Recognition of ThiS by an antibody Fv

ThiS is a small sulfur carrier protein of thiamine biosynthesis, here from Gammaproteobacteria. Its site spanned two strands, the adjoining loops and a short helix, mixing nonpolar and charged side chains.

Target sequence: MQLIVNDEALELDKPMSVAEFIQWFKQEGNFAIAVNMEFVPRSLYGETLLREGDRVEIVLPMQGG

Starting Fv: VH: QVQLVQSGAEVKKPGSSVKVSCKASGGSFSYSTISWVRQAPGQGLEWMGWILSSYNITNYAQKFQGRVIITADESSNTAYMELNSLKSEDTAVYYCAKHDYPYSPDPYDPDSEYIIIWGQGTMVTVSS VL: DIVLTQTPLSLPVSLGDQASISCRSSQSVSYSNGNISPHWYLQKPGQSPKLLIYKVSRLASGVPDRFSGSGSGTDFTLKISRVEAEDLGVYFCSQQKTVLHETFGAGTKLELK

Predicted complex (target, then binder):
Amino acid sequence: MQLIVNDEALELDKPMSVAEFIQWFKQEGNFAIAVNMEFVPRSLYGETLLREGDRVEIVLPMQGG
Amino acid sequence: QVQLVQSGAEVKKPGSSVKVSCKASGGSFSYSTISWVRQAPGQGLEWMGWILSSYNITNYAQKFQGRVIITADESSNTAYMELNSLKSEDTAVYYCAKHDYPYSPDPYDPDSEYIIIWGQGTMVTVSS
Amino acid sequence: DIVLTQTPLSLPVSLGDQASISCRSSQSVSYSNGNISPHWYLQKPGQSPKLLIYKVSRLASGVPDRFSGSGSGTDFTLKISRVEAEDLGVYFCSQQKTVLHETFGAGTKLELK
Repeated sequence: MQLIVNDEALELDKPMSVAEFIQWFKQEGNFAIAVNMEFVPRSLYGETLLREGDRVEIVLPMQGG
Repeated sequence: QVQLVQSGAEVKKPGSSVKVSCKASGGSFSYSTISWVRQAPGQGLEWMGWILSSYNITNYAQKFQGRVIITADESSNTAYMELNSLKSEDTAVYYCAKHDYPYSPDPYDPDSEYIIIWGQGTMVTVSS
Repeated sequence: DIVLTQTPLSLPVSLGDQASISCRSSQSVSYSNGNISPHWYLQKPGQSPKLLIYKVSRLASGVPDRFSGSGSGTDFTLKISRVEAEDLGVYFCSQQKTVLHETFGAGTKLELK
């Protein structure tokens, strides 16, 4: 299964939820996740399934103002 | 009905700073972005940046990095945009806009409605 | 970055005319949930912009059905079937490739001949 993560292709070995993807990707710290231009509330990470070709954006706090 | 009410017009000297407020009434900032957009007299719209206040995550247009600070206070439902080192070219109407995209676990849900509400605008005049 | 090109920049009309405004994007953006943008706004004189059309073709609440949006790929169009006085003003399209950037077209001024 292929995703586009921050505009780069990424191959997964199995289908995943957003929660599973975050753990597999080892993303830490303060961030937000958008799937296909829609921000996913953190409370919905476990029930939001990623699909073939989804655009996932991992958004981090900006450095500097 | 959500409304965005911005602070009043300001006249500033070059080199000073301005901080414009944008208060949401009838709603909250949760899972919404608050964007700031300016419009110089007789010109088009120029995006400055946004904040996702629930997570305190900001993003700024490259042109404004280093001069703009966007913040939010969820307890008062108010967002702020501060622009530093003002120049005469910064004379514009400054708008806030709240983007409410109801998240749906089914991204193909045809009943999802985008709601984008703009504040009334704040005129900032920079002159010597 | 996406560049949006609107044509025409000025569109003189008589009331009752059909009007057509183009927005051309420098990049095509595809999402698994279909068309996410562009959006179209109307800014009437002395007012803030107001959303007319989102996701290419969906009318915002309260927008009359004489407005329509269409397009795909890089080419998008807003049409007004019968221009009314309340429709005069500047029309902007907007588009995003990512949640990090939003781009506006330069605007199209719809005005009386």

H: and L: mark the binder's heavy and light chains, each numbered sequentially; unprefixed residues belong to the target. All structures and binding changes were computational predictions, not observations. Each trial modified the baseline, the best design so far, which began as the starting Fv.

The first trial combined H:T58P in CDR-H2 with L:Q96S in CDR-L3 and was predicted to impair binding greatly. H:T58 had grazed L60 and M62, and L:Q96 had rested against M37. Proline restricts the backbone and serine shortens the reach, but the variant could not be placed reliably, leaving the cause open.

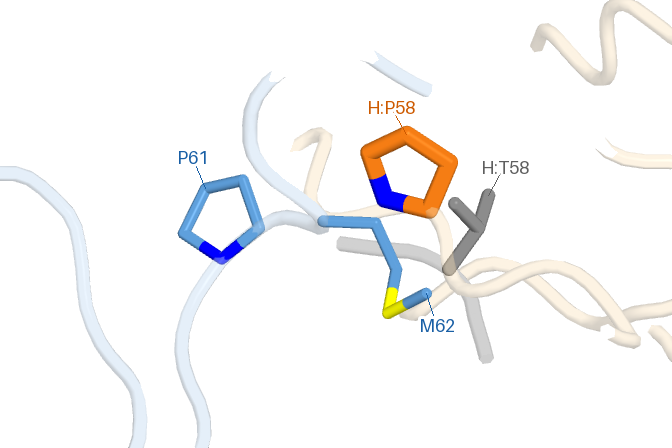
H:T58P near P61 and M62, with the old side chain gray, the new one orange and target residues blue. Throughout, dashed lines are the polar contacts of just the one model drawn; the text goes by what most predictions agree on, which may be fewer bonds.

The second trial, H:Y101F in CDR-H3 with L:L100Y in CDR-L3, came out ahead in the prediction. H:Y101 had only brushed M37, whereas phenylalanine, lacking the hydroxyl, settled against F39. L:Y100 kept the leucine's contact with V59. The new aromatic pairing plausibly helped, though neither replacement was tested alone. Both entered the baseline.

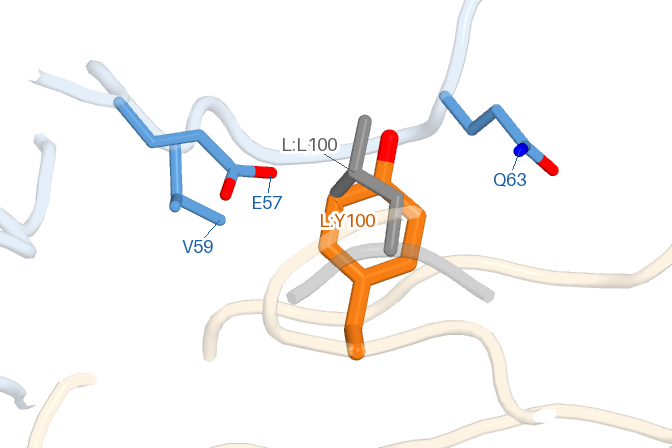
L:L100Y with E57, V59 and Q63.

With H:Y55T in CDR-H2 and L:T98Y in CDR-L3, the third trial fell far behind in the prediction. H:Y55 had lain against A32 and R42, hydrogen-bonding to N30 through its backbone and to the R42 backbone through its hydroxyl. L:T98 had touched E57. No dependable complex emerged; either losing the first ring or accommodating the second might have been responsible.

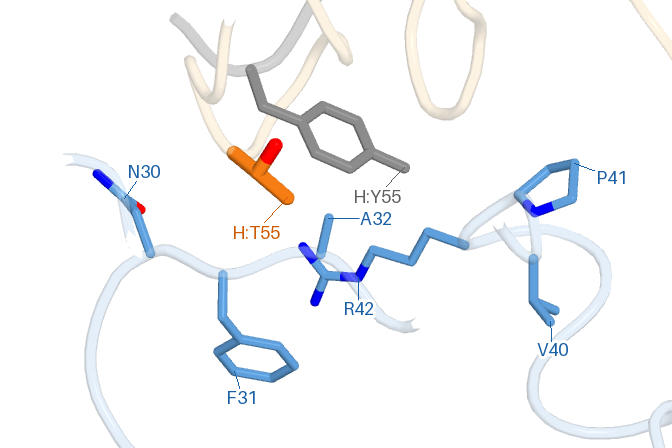
H:Y55T with N30, F31, A32 and V40 to R42.

The fourth trial joined H:Y55F, H:P102G in CDR-H3 and L:S37Y in CDR-L1, and was predicted to impair binding. H:F55 retained the ring contacts and added F31, but could not bond to the R42 backbone. Of two previously disengaged positions, H:G102 grazed E38, while L:Y37 met M37 and bonded to the N36 backbone. L:N33 lost N36, however, so the additions may not have repaid the losses.

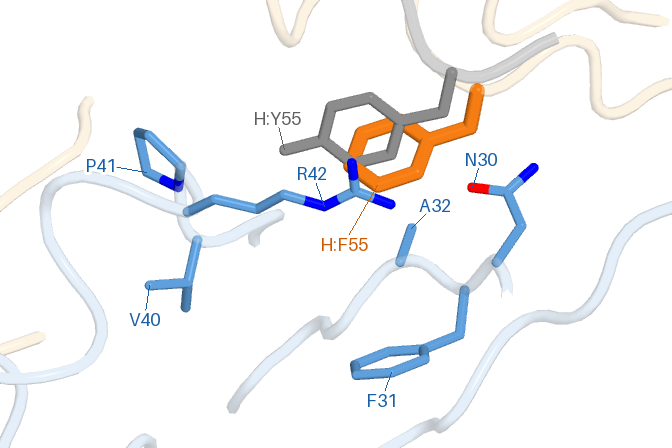
H:Y55F with N30, F31, A32 and V40 to R42.

In the fifth trial, H:T58P and the reversion L:Y100L came out behind in the prediction. In this baseline H:T58 shared a backbone hydrogen bond with M62, and L:Y100 lay against V59. Again the binder's position was uncertain. Proline at H:58 was common to this trial and the first, making it suspect without isolating it.

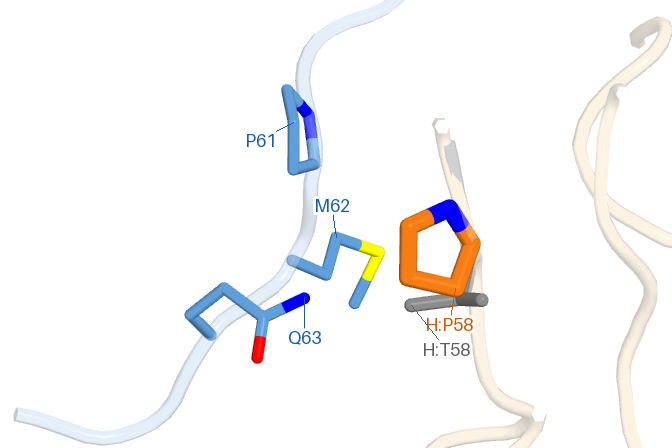
H:T58P with P61, M62 and Q63.

The sixth trial, H:F101A with L:S30K in CDR-L1, left predicted binding about unchanged. Alanine gave up F39, and L:K30 only skimmed R55, where the serine's backbone had formed a hydrogen bond. New contacts from H:P107 to V35 and H:Y108 to the L49 backbone may have compensated. The ring at H:101 was apparently dispensable here, but the baseline stood.

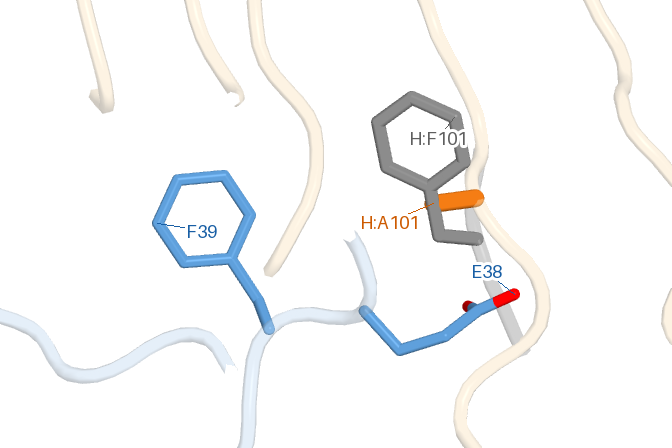
H:F101A with E38 and F39.

Binding was predicted to be impaired in the seventh trial, which combined H:Y55F, H:D111G in CDR-H3 and L:Y31T in CDR-L1. The bond to the R42 backbone disappeared again, while H:111 had no lasting contact in either form. The smaller L:T31 kept N36 and R55 but lost M37, and L:S32 and L:N33 lost hydrogen bonds to N36. The cost could have arisen on either chain.

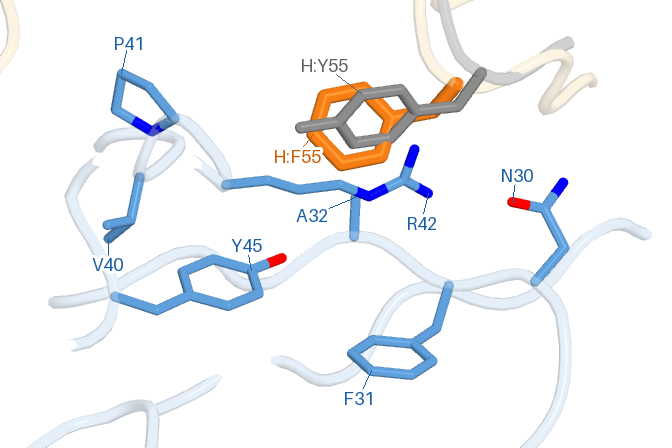
H:Y55F with N30, F31, A32, V40 to R42 and Y45.

The eighth trial paired H:F101W with L:Y100D and came out behind in the prediction. Tryptophan, despite its size, did not hold F39. Aspartate scarcely reached V59, a nonpolar partner ill suited to a charge, and CDR-L1 lost contacts with N36, M37 and R55. Since alanine had also lost F39 without a net penalty, the light-chain losses offered a plausible explanation.

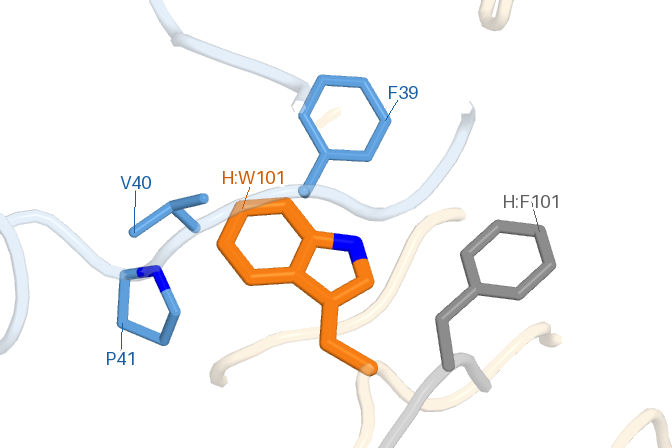
H:F101W with F39, V40 and P41.

In the ninth trial, H:H99R and H:S112Y, both in CDR-H3, were predicted to improve binding. Neither old residue had steadily engaged the target. The longer replacements converged on E38, arginine forming a salt bridge and tyrosine lying alongside and hydrogen-bonding to it. H:D106 also gained a salt bridge with R51. These complementary pairings probably outweighed losses that included the H:T58 bond to M62, and the variant became the baseline.

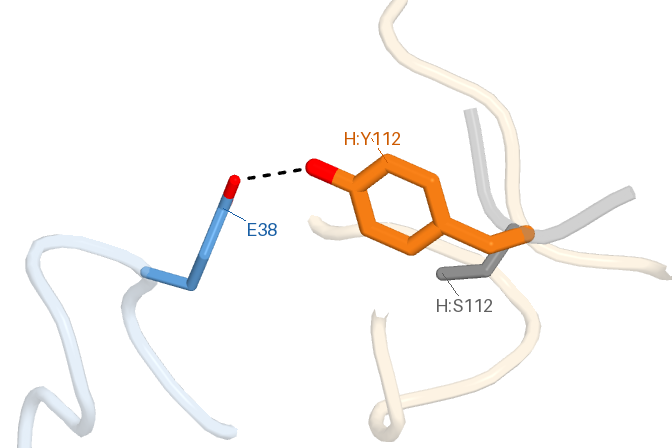
H:S112Y with E38, the old binder superimposed on the new pose.

The tenth trial introduced H:Y108W in CDR-H3 and L:Q96R, and finished behind in the prediction. Tryptophan lost the tyrosine's faint contact with R51, and arginine, like glutamine, merely brushed M37. These small differences explained little, although elsewhere L:N33 lost hydrogen bonds to N36 and D54, and H:Y60 lost one to G65.

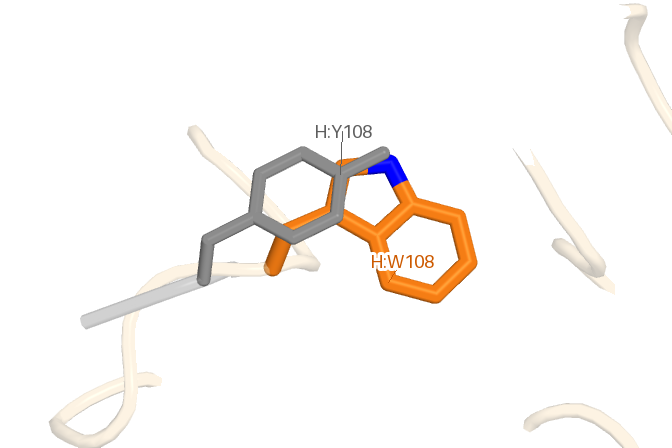
H:Y108W, the old binder superimposed on the new pose, with no target residue near enough to draw.

A large impairment of binding was predicted for the eleventh trial, H:N56V in CDR-H2 with H:D106K in CDR-H3. Position H:56 stayed marginal to N30. Lysine, however, abolished the salt bridge with R51 and found no other partner, while H:P105 lost T48. Reversing the charge opposite an arginine was the likelier cause.

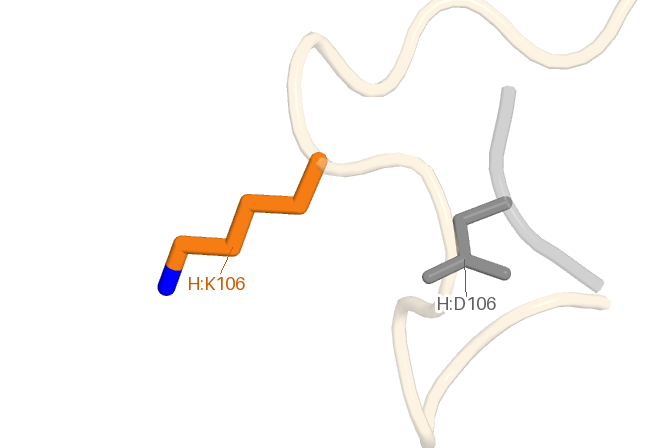
H:D106K, the old binder superimposed on the new pose, with no target residue near enough to draw.

The twelfth trial, comprising H:T33I in CDR-H1, H:D106M and L:Y31T, came out behind in the prediction. Isoleucine firmed up a slight contact with F39, methionine traded the R51 salt bridge for contact with T48, and L:T31 exchanged R55 for a hydrogen bond to N36. Added nonpolar contact seemingly did not make up for what was surrendered at the two arginines.

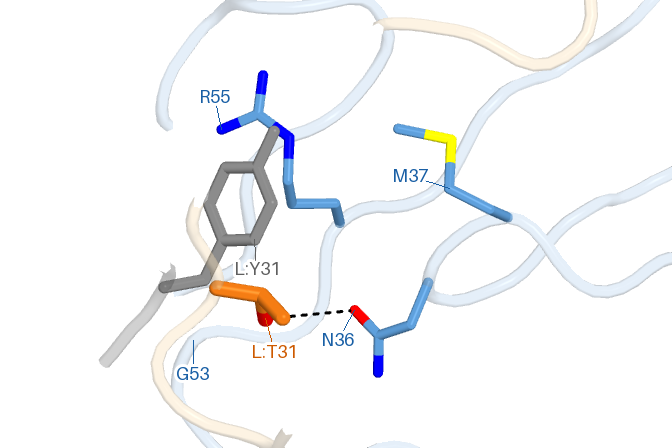
L:Y31T with N36, M37, G53 and R55.

The thirteenth trial brought together H:Y31K in CDR-H1, H:F101Y and L:I36S in CDR-L1, and was predicted to impair binding. H:K31 still touched P41, but H:Y101 lost that proline and kept only F39. The small, polar L:S36 relinquished the isoleucine's contacts with N36 and M37. Thinner coverage of nonpolar surface was a reasonable explanation.

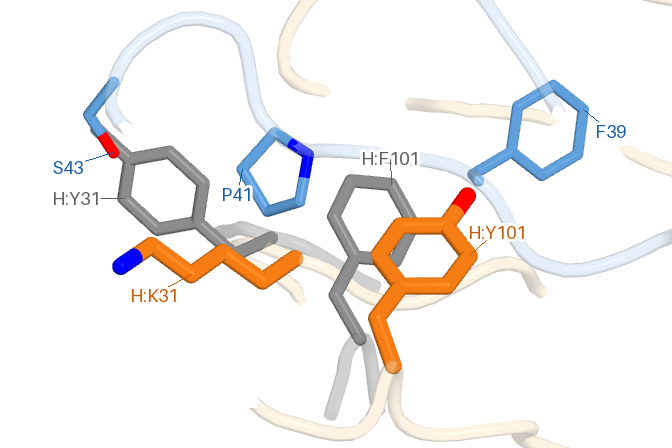
H:F101Y and H:Y31K with F39, P41 and S43.

In the fourteenth trial, H:S54E in CDR-H2, H:Y55F and L:Q96N came out ahead in the prediction. Where serine had been disengaged, H:E54 lay against P41 and R42 and held the latter by a salt bridge and hydrogen bonds, including one to its backbone. H:F55 lost its own bond to that backbone but added F31, and L:96 remained marginal to M37. Glutamate seemed to assume the hydroxyl's role, which could explain why H:Y55F fared differently than in earlier company. All three entered the baseline.

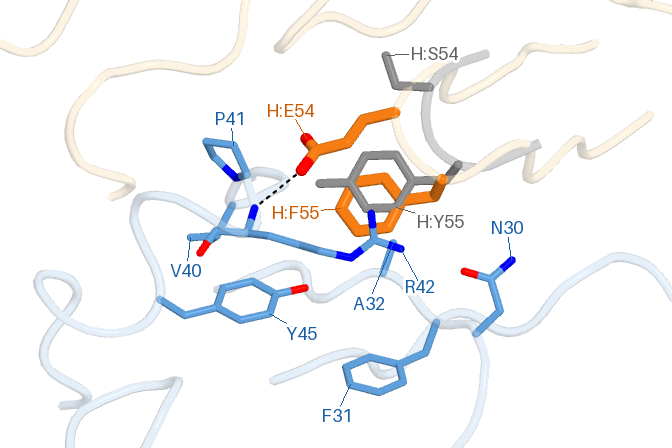
H:Y55F and H:S54E with N30, F31, A32, V40 to R42 and Y45.

The fifteenth trial, H:Y114G in CDR-H3 with L:S37Y, was predicted to impair binding severely. Glycine lost a slight contact with E38, and L:Y37 gained only a slight one with M37. These hardly accounted for the outcome, but H:E54 also lost its hydrogen bonds and packing with R42. Removing a ring that supported CDR-H3, or crowding CDR-L1, may have shifted the binder.

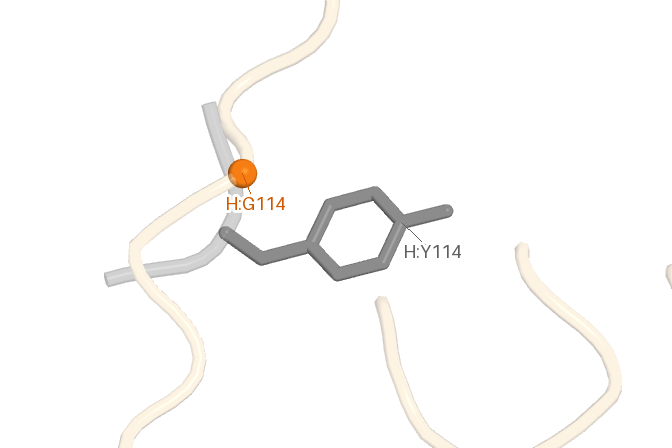
H:Y114G, the old binder superimposed on the new pose, with no target residue near enough to draw.

The sixteenth trial placed H:F55S and H:I57M in CDR-H2 and came out far behind in the prediction. Serine lost F31 and A32 and only grazed N30 and R42, while H:E54 lost its salt bridge. Methionine kept the isoleucine's contacts with F31 and V59 to P61, adding N30 and A32. As the threonine variant had hinted, a ring at H:55 seemed necessary, perhaps to position its neighbor.

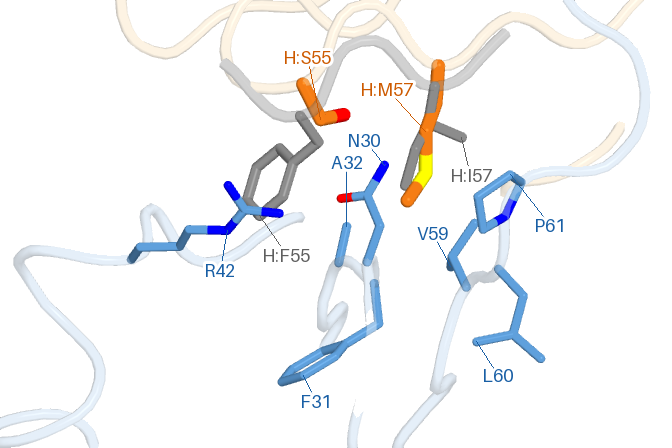
H:I57M and H:F55S with N30, F31, A32, R42, V59, L60 and P61.

The best design was that of the fourteenth trial, carrying H:S54E, H:Y55F, H:H99R, H:Y101F, H:S112Y, L:Q96N and L:L100Y. It was predicted to bind far better than the starting Fv, with a confidently modelled interface.

Final Fv: VH: QVQLVQSGAEVKKPGSSVKVSCKASGGSFSYSTISWVRQAPGQGLEWMGWILSEFNITNYAQKFQGRVIITADESSNTAYMELNSLKSEDTAVYYCAKRDFPYSPDPYDPDYEYIIIWGQGTMVTVSS VL: DIVLTQTPLSLPVSLGDQASISCRSSQSVSYSNGNISPHWYLQKPGQSPKLLIYKVSRLASGVPDRFSGSGSGTDFTLKISRVEAEDLGVYFCSQNKTVYHETFGAGTKLELK

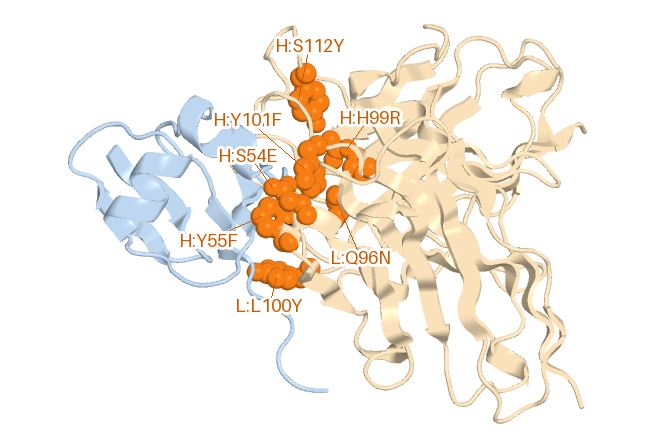
The final complex, with ThiS pale blue, the binder pale orange and side chains that differ from the start as orange spheres.

The predictions favored complementary partners for three target charges: glutamate at H:54 for R42, aspartate at H:106 for R51, and arginine at H:99 with tyrosine at H:112 for E38. Around these they favored nonpolar coverage: an aromatic ring at H:55 against F31, A32 and R42, tyrosine at L:100 over E57 and V59, isoleucine at L:36 beside M37, and phenylalanine at H:101 against F39 and P41, although one variant tolerated alanine there.

Because replacements came in groups, the cautions were inferences too. The predictions disfavored small side chains at H:55, removing its hydroxyl without another partner for R42, losing the acid at H:106, and variants with proline at H:58, threonine at L:31, tyrosine at L:37, aspartate at L:100 or glycine at H:114. Added bulk fared best where it supplied a matching charge or hydrogen bond and left the main contacts in place.